The target is a BON domain-containing protein from Spirosoma.

Target sequence: MNSIPDEEQLKKNVEDRIREAILAIEPDAQVTVSVDMRTGKVVVEGADDDLVNRAIDSIPSSDSSDE

Starting nanobody, numbered sequentially along the chain: QVQLVESGGGLVQAGGSLRLSCAVSGRTLSRYNSGWFRQAPGKEREFVATIFRVDGSTLYADSVKGRFTISRDTAKNMVFLQMNSLKIEDTALYYCAVKGISTRDYSRSIDDLDYWGQGTQVTVSS

This is the structural model for those sequences.
């Protein structure tokens, strides 16, 4: 079933990547990530601003190589 | 305060190309998803493209897929929209937007996390 799956699969990928980055810092966190693909808005429950910011900062930028 | 300034709009013949730029100041793009939206007179603003911070993935409106490419340069704090094979129906005011991540009570945080430019006009003539 692939009719709208690019958007749904992208949504899952973005949500999972954020959750994985958070769990890499705090493995016991109970995190829910929700992404609105058309607006780019993201809501994270179960992590505070500092944890989310550290998690996002740990992810290499897509427009530059990260070694 | 975050400011977004779009540029690169103008008048172009159908079939032509334009490259829009969005310079972001006041905050770095390093934690934001970025997007382009457009609004033609008398119509609702519509989604054009988004690029996601965490994996660089992109999503496009069906009407622009294959013709438009969103990109960003995080070091220069810029977002771009390459528009090829332009059509008359692409005529609109194009807005750049950046979106932050809300961690709780997002109803209070969402407006502080959404930043919009003033727009740049794209006019496609036959």
């Amino acid at each position: 079933m692939n009719s709208i799956p690019d958007e749904e699969q992208l949504k899952k990928n973005v949500e999972d990547r954020i959750r994985e980055a958070i769990l890499a810092i705090e493995p016991d966190a109970q995190v829910t990530v929700s992404v609105d693909m058309r607006t780019g808005k993201v809501v994270v429950e179960g992590a505070d601003d500092d944890l989310v910011n550290r998690a996002i900062d740990s992810i290499p930028s897509s427009d530059s190589s990260d070694e | 305060q975050v400011q977004l300034v779009e540029s690169g709009g103008g008048l172009v013949q159908a079939g032509g190309s334009l490259r829009l730029s969005c310079a972001v100041s006041g905050r770095t793009l390093s934690r934001y998803n970025s997007g382009w939206f457009r609004q033609a007179p008398g119509k609702e603003r519509e989604f054009v493209a988004t690029i996601f911070r965490v994996d660089g993935s992109t999503l496009y409106a069906d009407s622009v897929k294959g013709r438009f490419t969103i990109s960003r340069d995080t070091a220069k704090n810029m977002v771009f929209l390459q528009m090829n094979s332009l059509k008359i129906e692409d005529t609109a005011l194009y807005y750049c937007a950046v979106k932050g991540i809300s961690t709780r009570d997002y109803s209070r945080s969402i407006d502080d996390l959404d930043y919009w430019g003033q727009g740049t006009q794209v006019t496609v003539s036959s």

Every structure and effect described here comes from a computer prediction of the interface, not from measurement.

## Positions 101 and 103

In the binder's CDR3, I101 packs against target V42, V52 and I56, while T103 contacts D48, D49 and V52 and hydrogen-bonds to D49. Is I101→F/T103→Y a predicted gain, loss or wash?

A loss. F101 additionally reaches target I18, but Y103 gives up V52 and the hydrogen bond. These rings may be too bulky here, and the starting design stays.

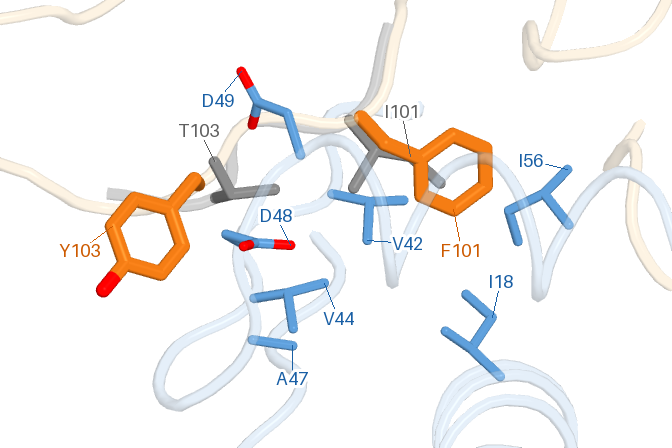
I101→F/T103→Y near target I18, V42, D48 and D49, with old side chains gray, new ones orange and target residues blue. These views use one predicted model apiece and draw its polar contacts as dashes; the text counts only contacts that most of the models share.

## Positions 31 and 52

Binder R31, in CDR1, touches target N53 and I56 and forms a salt bridge with D57. F52, in CDR2, rests on target V14 and M37. If the design acquires R31→N/F52→Y, which way is binding expected to move?

Sharply downward, with no reliable pose. Asparagine cannot form the salt bridge, and tyrosine brings a hydroxyl to a greasy surface. Either could be responsible.

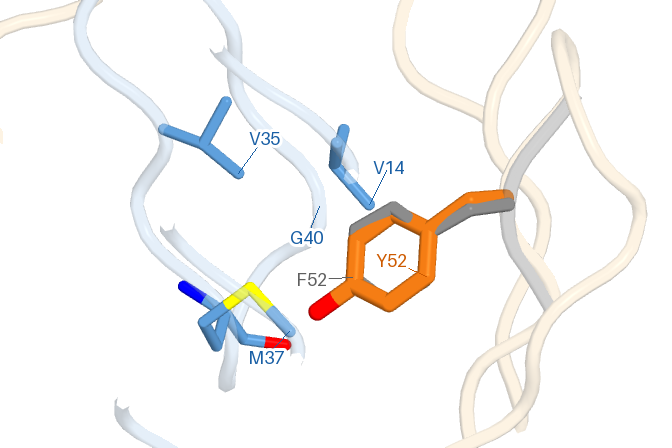
F52→Y laid onto the earlier design's pose, beside target V14, V35, M37 and G40.

## Positions 33 and 102

Binder N33 lies against target G40 and hydrogen-bonds to its backbone, while S102 pairs backbone to backbone with V42 and V44. Does N33→D/S102→E hurt predicted binding?

Yes, it does. D33 leaves G40 and only grazes V42. E102 keeps the pairing and adds contact with target K41 and V43, but binder R31 slips off N53 and I56. The new charges may unsettle the fit.

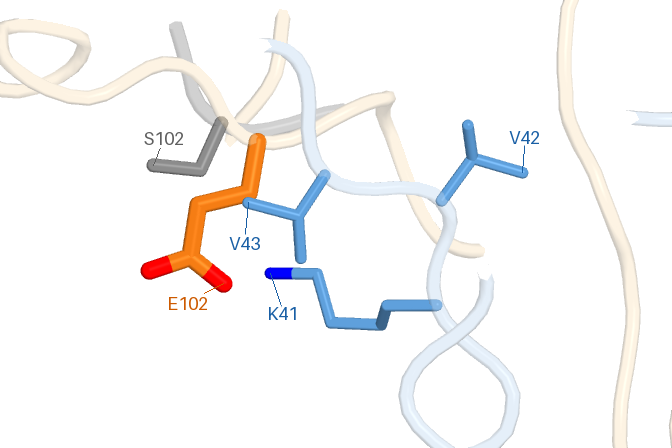
S102→E beside target K41, V42 and V43.

## Positions 33 and 54

Binder N33 again starts against target G40, and V54 in CDR2 nestles among V14, R17, I18 and I59. Does N33→Y/V54→P make the binder less effective in the prediction?

Yes, far less, and no dependable pose emerges. Tyrosine may crowd the approach to G40, or proline may distort the loop that presents V54's hydrophobic surface.

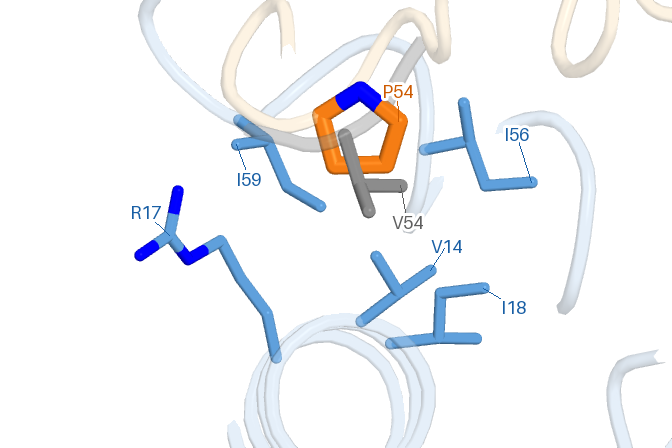
V54→P among target V14, R17, I18, I56 and I59.

## Positions 99 and 100

In CDR3, binder K99 leans on target T39 and G40, and G100 brushes V42. Where is K99→Q/G100→R predicted to land relative to the best design so far?

Above it, and both changes carry forward. Q99 packs against target K41 and hydrogen-bonds to the V42 backbone, while R100 only skims V42 and N53. Binder F47, T50 and F52 gain contacts, though N33 loses its bond to G40. Removing a positive charge near K41 may help, but neither change is tested alone.

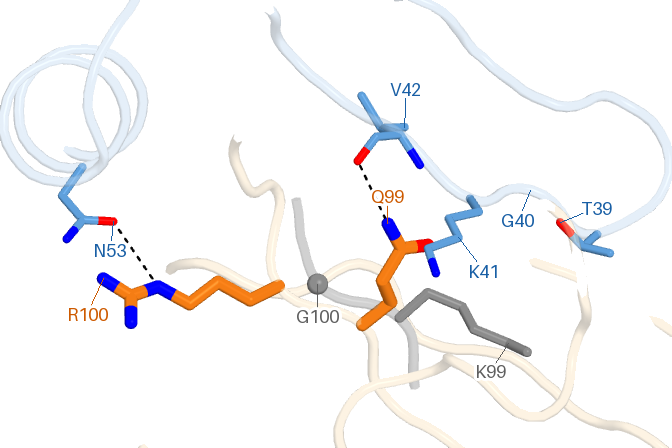
K99→Q/G100→R with target T39, G40, K41, V42 and N53.

## Positions 31 and 110

Binder R31 now touches target N53 and pairs with D57, while I110 in CDR3 rests on T39. Is R31→T/I110→L worth pursuing for binding?

No, it is predicted to bind worse. T31, short and neutral, hardly reaches D57, and L110 makes no lasting contact. The missing salt bridge is a plausible cause, though the loss at T39 may contribute.

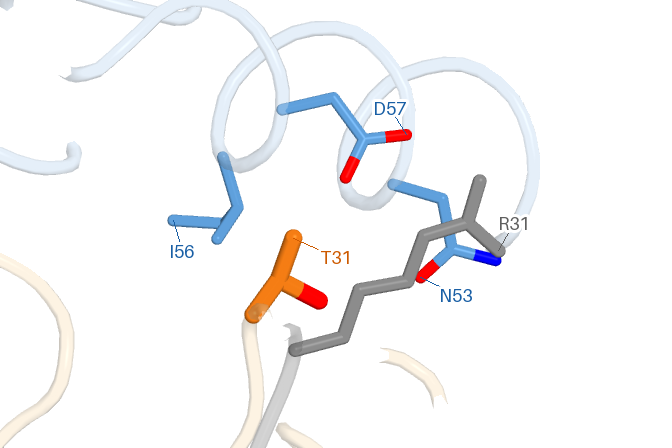
R31→T near target N53, I56 and D57.

## Positions 52 and 106

Binder F52 now fills a hydrophobic patch formed by target L10, V14, V35, G40 and V42. Y106 in CDR3 has no stable contact. Does F52→L/Y106→G compute as a gain, a loss or a wash?

A large loss, without a trustworthy pose. Leucine probably cannot cover the patch as a flat ring does, and glycine could also loosen CDR3.

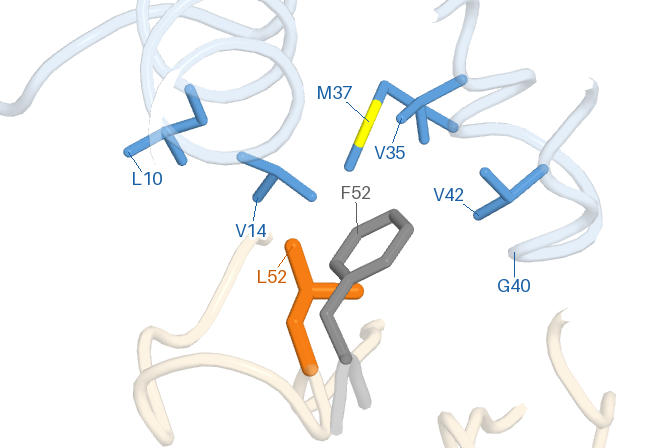
F52→L facing target L10, V14, V35, M37, G40 and V42.

## Positions 30 and 52

Binder S30 in CDR1 just grazes target I56, while F52 occupies its hydrophobic patch. With S30→G/F52→G, which direction would predicted binding take?

Steeply downward, and the binder cannot be placed with confidence. Since S30 contributes little contact, stripping away the F52 ring is the likelier cause.

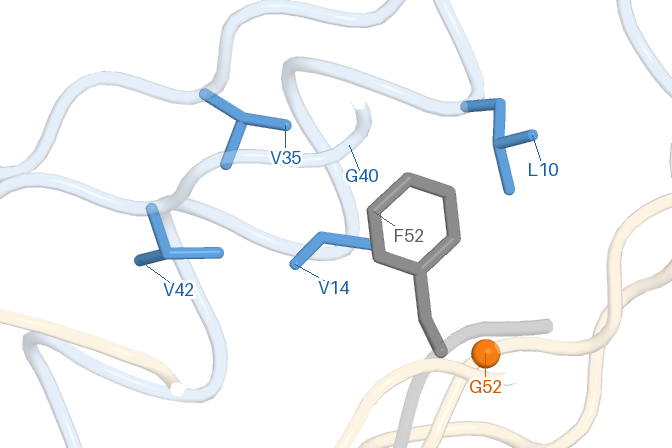
F52→G with target L10, V14, V35, G40 and V42.

## Positions 54 and 55

Binder V54 sits against target V14, R17, I18 and I59, and its neighbor D55 lightly touches N13 and V14. Is V54→T/D55→L expected to harm binding?

Yes, badly. T54 keeps I18 and I59 but loses V14 and R17, while L55 settles against N13 and R17. Threonine resembles valine in shape, so its polar hydroxyl may be the problem in this oily spot. Losing the aspartate could matter too.

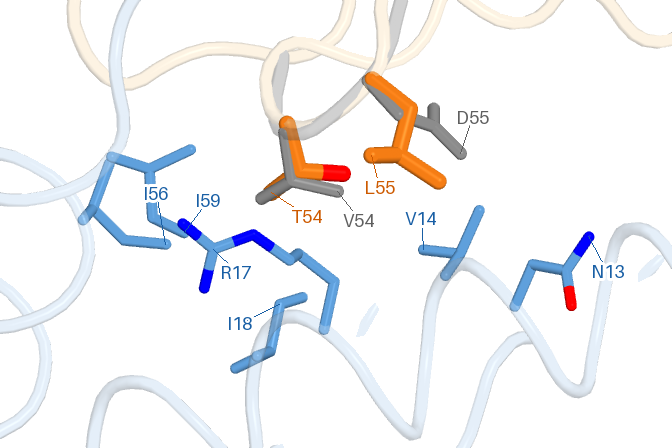
V54→T/D55→L beside target N13, V14, R17, I18 and I59.

## Positions 57 and 58

In CDR2, binder S57 packs against target L10, which T58 only brushes. Does S57→N/T58→D leave the modelled binder less effective?

Yes, much less. N57 adds contact with target V14, and D58 stays marginal. Elsewhere, binder F52 loses L10, F47 loses T39, and K65 loses its salt bridge to E7. The larger N57 may compete with F52 for space.

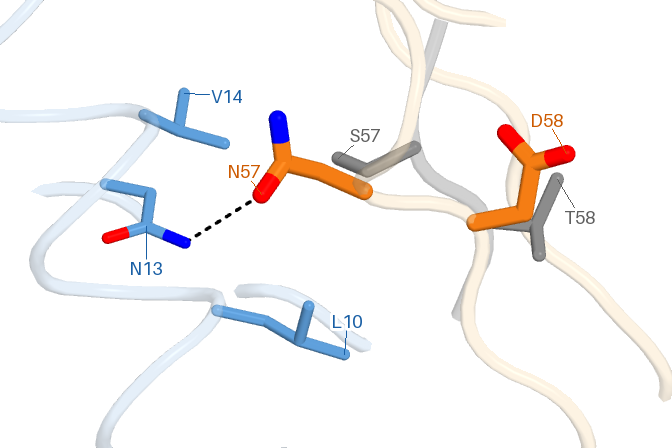
S57→N/T58→D near target L10, N13 and V14.

## Positions 31 and 102

Binder R31 contacts target N53 and D57, and S102 makes a backbone link to V44. Where does R31→K/S102→E fall against the best design so far?

Below it, by prediction. K31 keeps the D57 salt bridge but loses N53. E102 gains a salt bridge to target K41, backbone pairing with V42 and contact with V43, while binder Q99 comes off K41. Both variants containing E102 fare worse, although lysine's narrower tip may also cost something here.

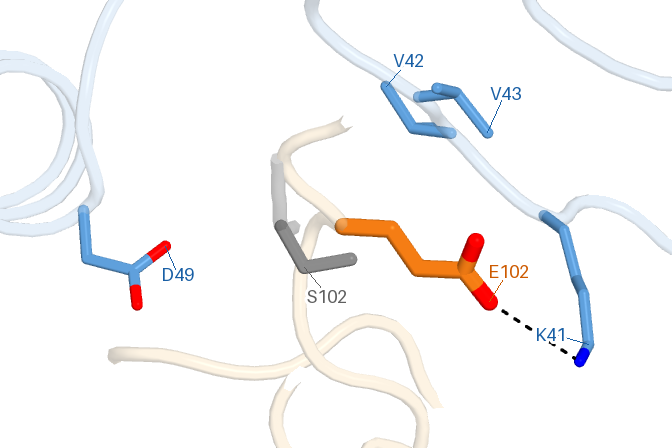
S102→E with target K41, V42, V43 and D49.

## Positions 100 and 113

Binder R100 skims target V42 and N53, while L113 in CDR3 packs against K41. Do the predictions make R100→H/L113→Y worth pursuing?

Not for binding, which is essentially unchanged, so neither change is kept. H100 hydrogen-bonds to target N53 and Y113 to the T39 backbone, while binder F37 replaces I110 against T39. These gains and losses may simply cancel.

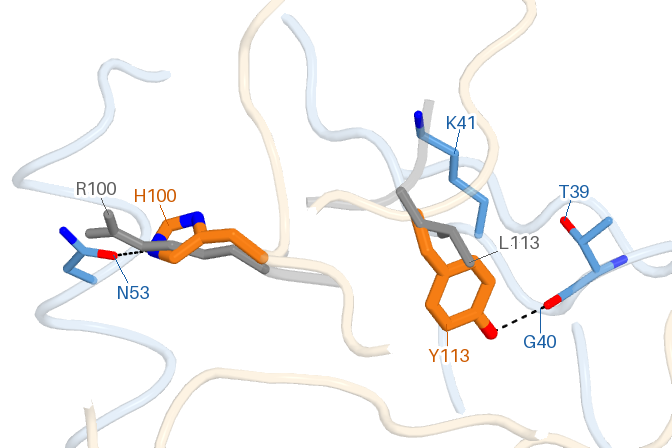
R100→H/L113→Y near target T39, G40, K41 and N53.

## Positions 58 and 102

Binder T58 lies at the fringe of target L10, and S102 bonds through its backbone to V44. Gain, loss or wash for T58→E/S102→A?

A predicted gain, and both changes join the best design so far. E58 remains peripheral. A102 pairs with the backbones of V42 and V44 and packs against V43, and binder D114 regains a salt bridge to target K41. A small nonpolar side chain plausibly suits this strand, though the credit cannot be divided.

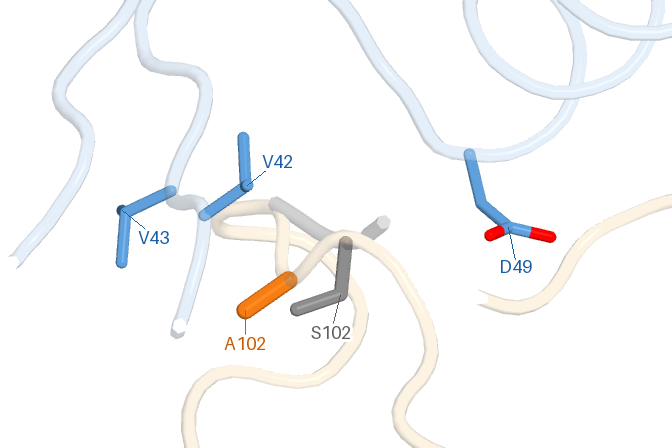
S102→A beside target V42, V43 and D49.

## Positions 52 and 103

Binder F52 still covers the patch around target V14, and T103 rests against D48 and V52. If the design takes on F52→L/T103→Y, which way does computed binding go?

Far downward, with no credible pose. Each change has already appeared in a losing variant with a different partner. Too little bulk at 52 and too much at 103 would fit all these results.

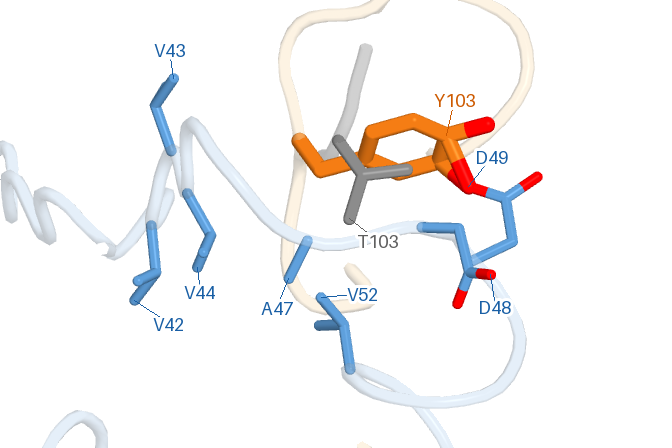
T103→Y among target V42, V44, D48, D49 and V52.

## Positions 33 and 52

Binder N33 now only brushes target G40 and V42, both of which also border F52's patch. Does N33→T/F52→M damage predicted binding?

Yes, severely. T33 packs against G40. M52 touches V14, M37 and G40 but lets go of L10, V35 and V42, and binder V54 loses target R17. A flexible hydrophobic chain seems a poor substitute for the broad, rigid ring.

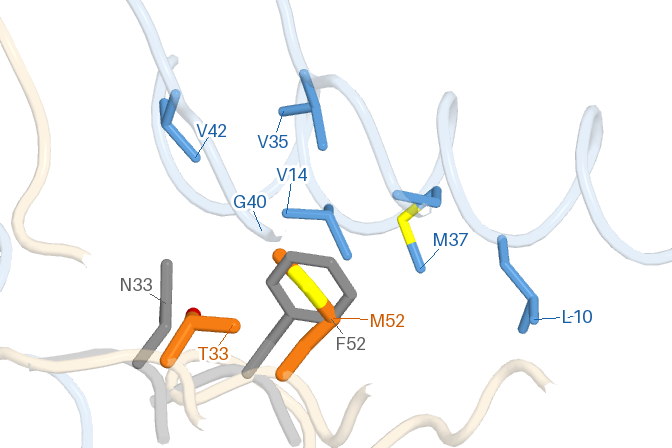
N33→T/F52→M with target L10, V14, V35, M37, G40 and V42.

## Positions 58 and 113

Binder E58 makes only glancing contact with target L10, and L113 no longer touches the target consistently. Is the binder predicted to be less effective with E58→N/L113→D?

No, more effective, and both changes are kept. Neither new residue adds a contact, so the direct contacts do not explain the gain. CDR3 may settle differently: binder R100 forms a backbone hydrogen bond with target K41, R104 pairs with the V44 backbone, and R108 forms a salt bridge with D49.

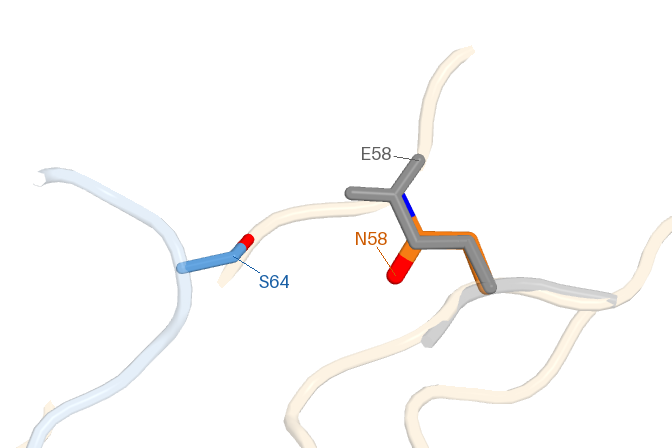
E58→N shown with target S64.

## Positions 31 and 100

Binder R31 packs against target N53 and I56 and pairs with D57. R100 now has a salt bridge to D49 as well as its backbone bond to K41. Where is R31→K/R100→G expected to land against the best design so far?

Far below it. K31 keeps only the salt bridge and G100 only the backbone bond, while binder I101 loses target I18. Arginine probably offers useful packing at 31 and, in this design, a useful charge at 100.

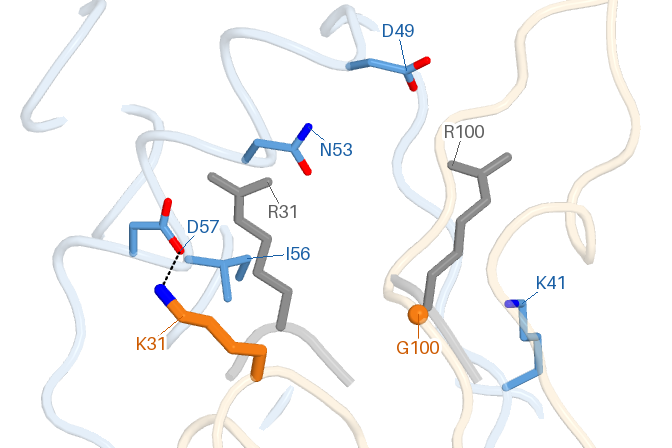
R31→K/R100→G with target K41, D49, N53, I56 and D57.

## Positions 103 and 104

Binder T103 contacts target D48, D49 and V52 and hydrogen-bonds to D49. R104 pairs with the V44 backbone, packs against V43 and E45, and forms a salt bridge with E45. Is T103→P/R104→S worth pursuing?

No, its computed binding is worse, and it is set aside. P103 keeps the packing but loses the hydrogen bond. S104 retains the backbone link and touches E45, but loses V43 and the salt bridge. Weaker ties to this acidic stretch are a likely reason.

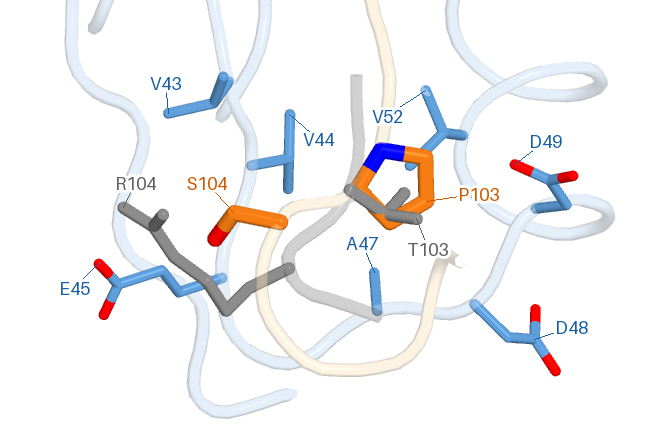
T103→P/R104→S beside target V43, V44, E45, D48, D49 and V52.

## The resulting design

The best design overall carries T58→N/K99→Q/G100→R/S102→A/L113→D relative to the start. It is predicted to bind far better, with a confidently modelled interface.

Its sequence is: QVQLVESGGGLVQAGGSLRLSCAVSGRTLSRYNSGWFRQAPGKEREFVATIFRVDGSNLYADSVKGRFTISRDTAKNMVFLQMNSLKIEDTALYYCAVQRIATRDYSRSIDDDDYWGQGTQVTVSS

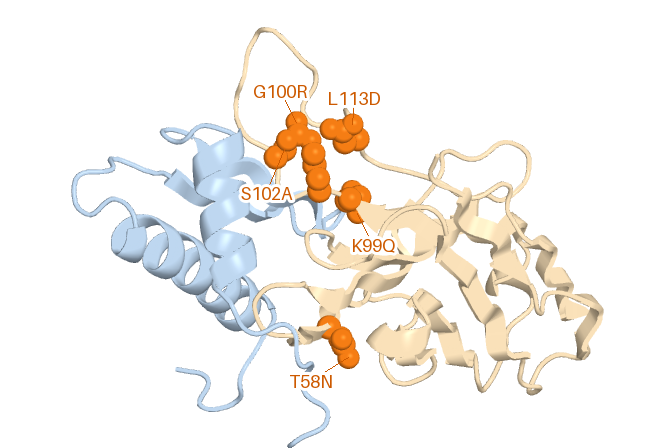
The whole final complex, with the target pale blue, the binder pale orange and side chains that differ from the start as orange spheres.

## What this target wants

The predictions favor a hydrophobic core. Binder F52 spreads its ring over target L10, V14, V35, G40 and V42, with V54 and I101 covering the neighboring surface around I18. Every variant replacing F52 or V54 fares far worse, although each also carries a second change.

They also favor a CDR3 that pairs backbone to backbone with the target strand at V42 and V44. Small A102 suits this stretch, and T103 supplies a compact side chain with a hydroxyl for target D49.

Around that core, the favored design matches charges: binder R31 with target D57, R100 and R108 with D49, R104 with E45, K65 with E7, and D114 with K41. It has neutral glutamine at 99, while positions 58 and 113 accept varied side chains and make little direct contact.

The predictions argue against shrinking or adding polarity to 52, putting threonine or proline at 54, shortening R31, and placing glutamate at 102 or tyrosine at 103. Enlarging S57 also looks risky. A new contact is no guarantee of better predicted binding, especially when established ones are lost along the way.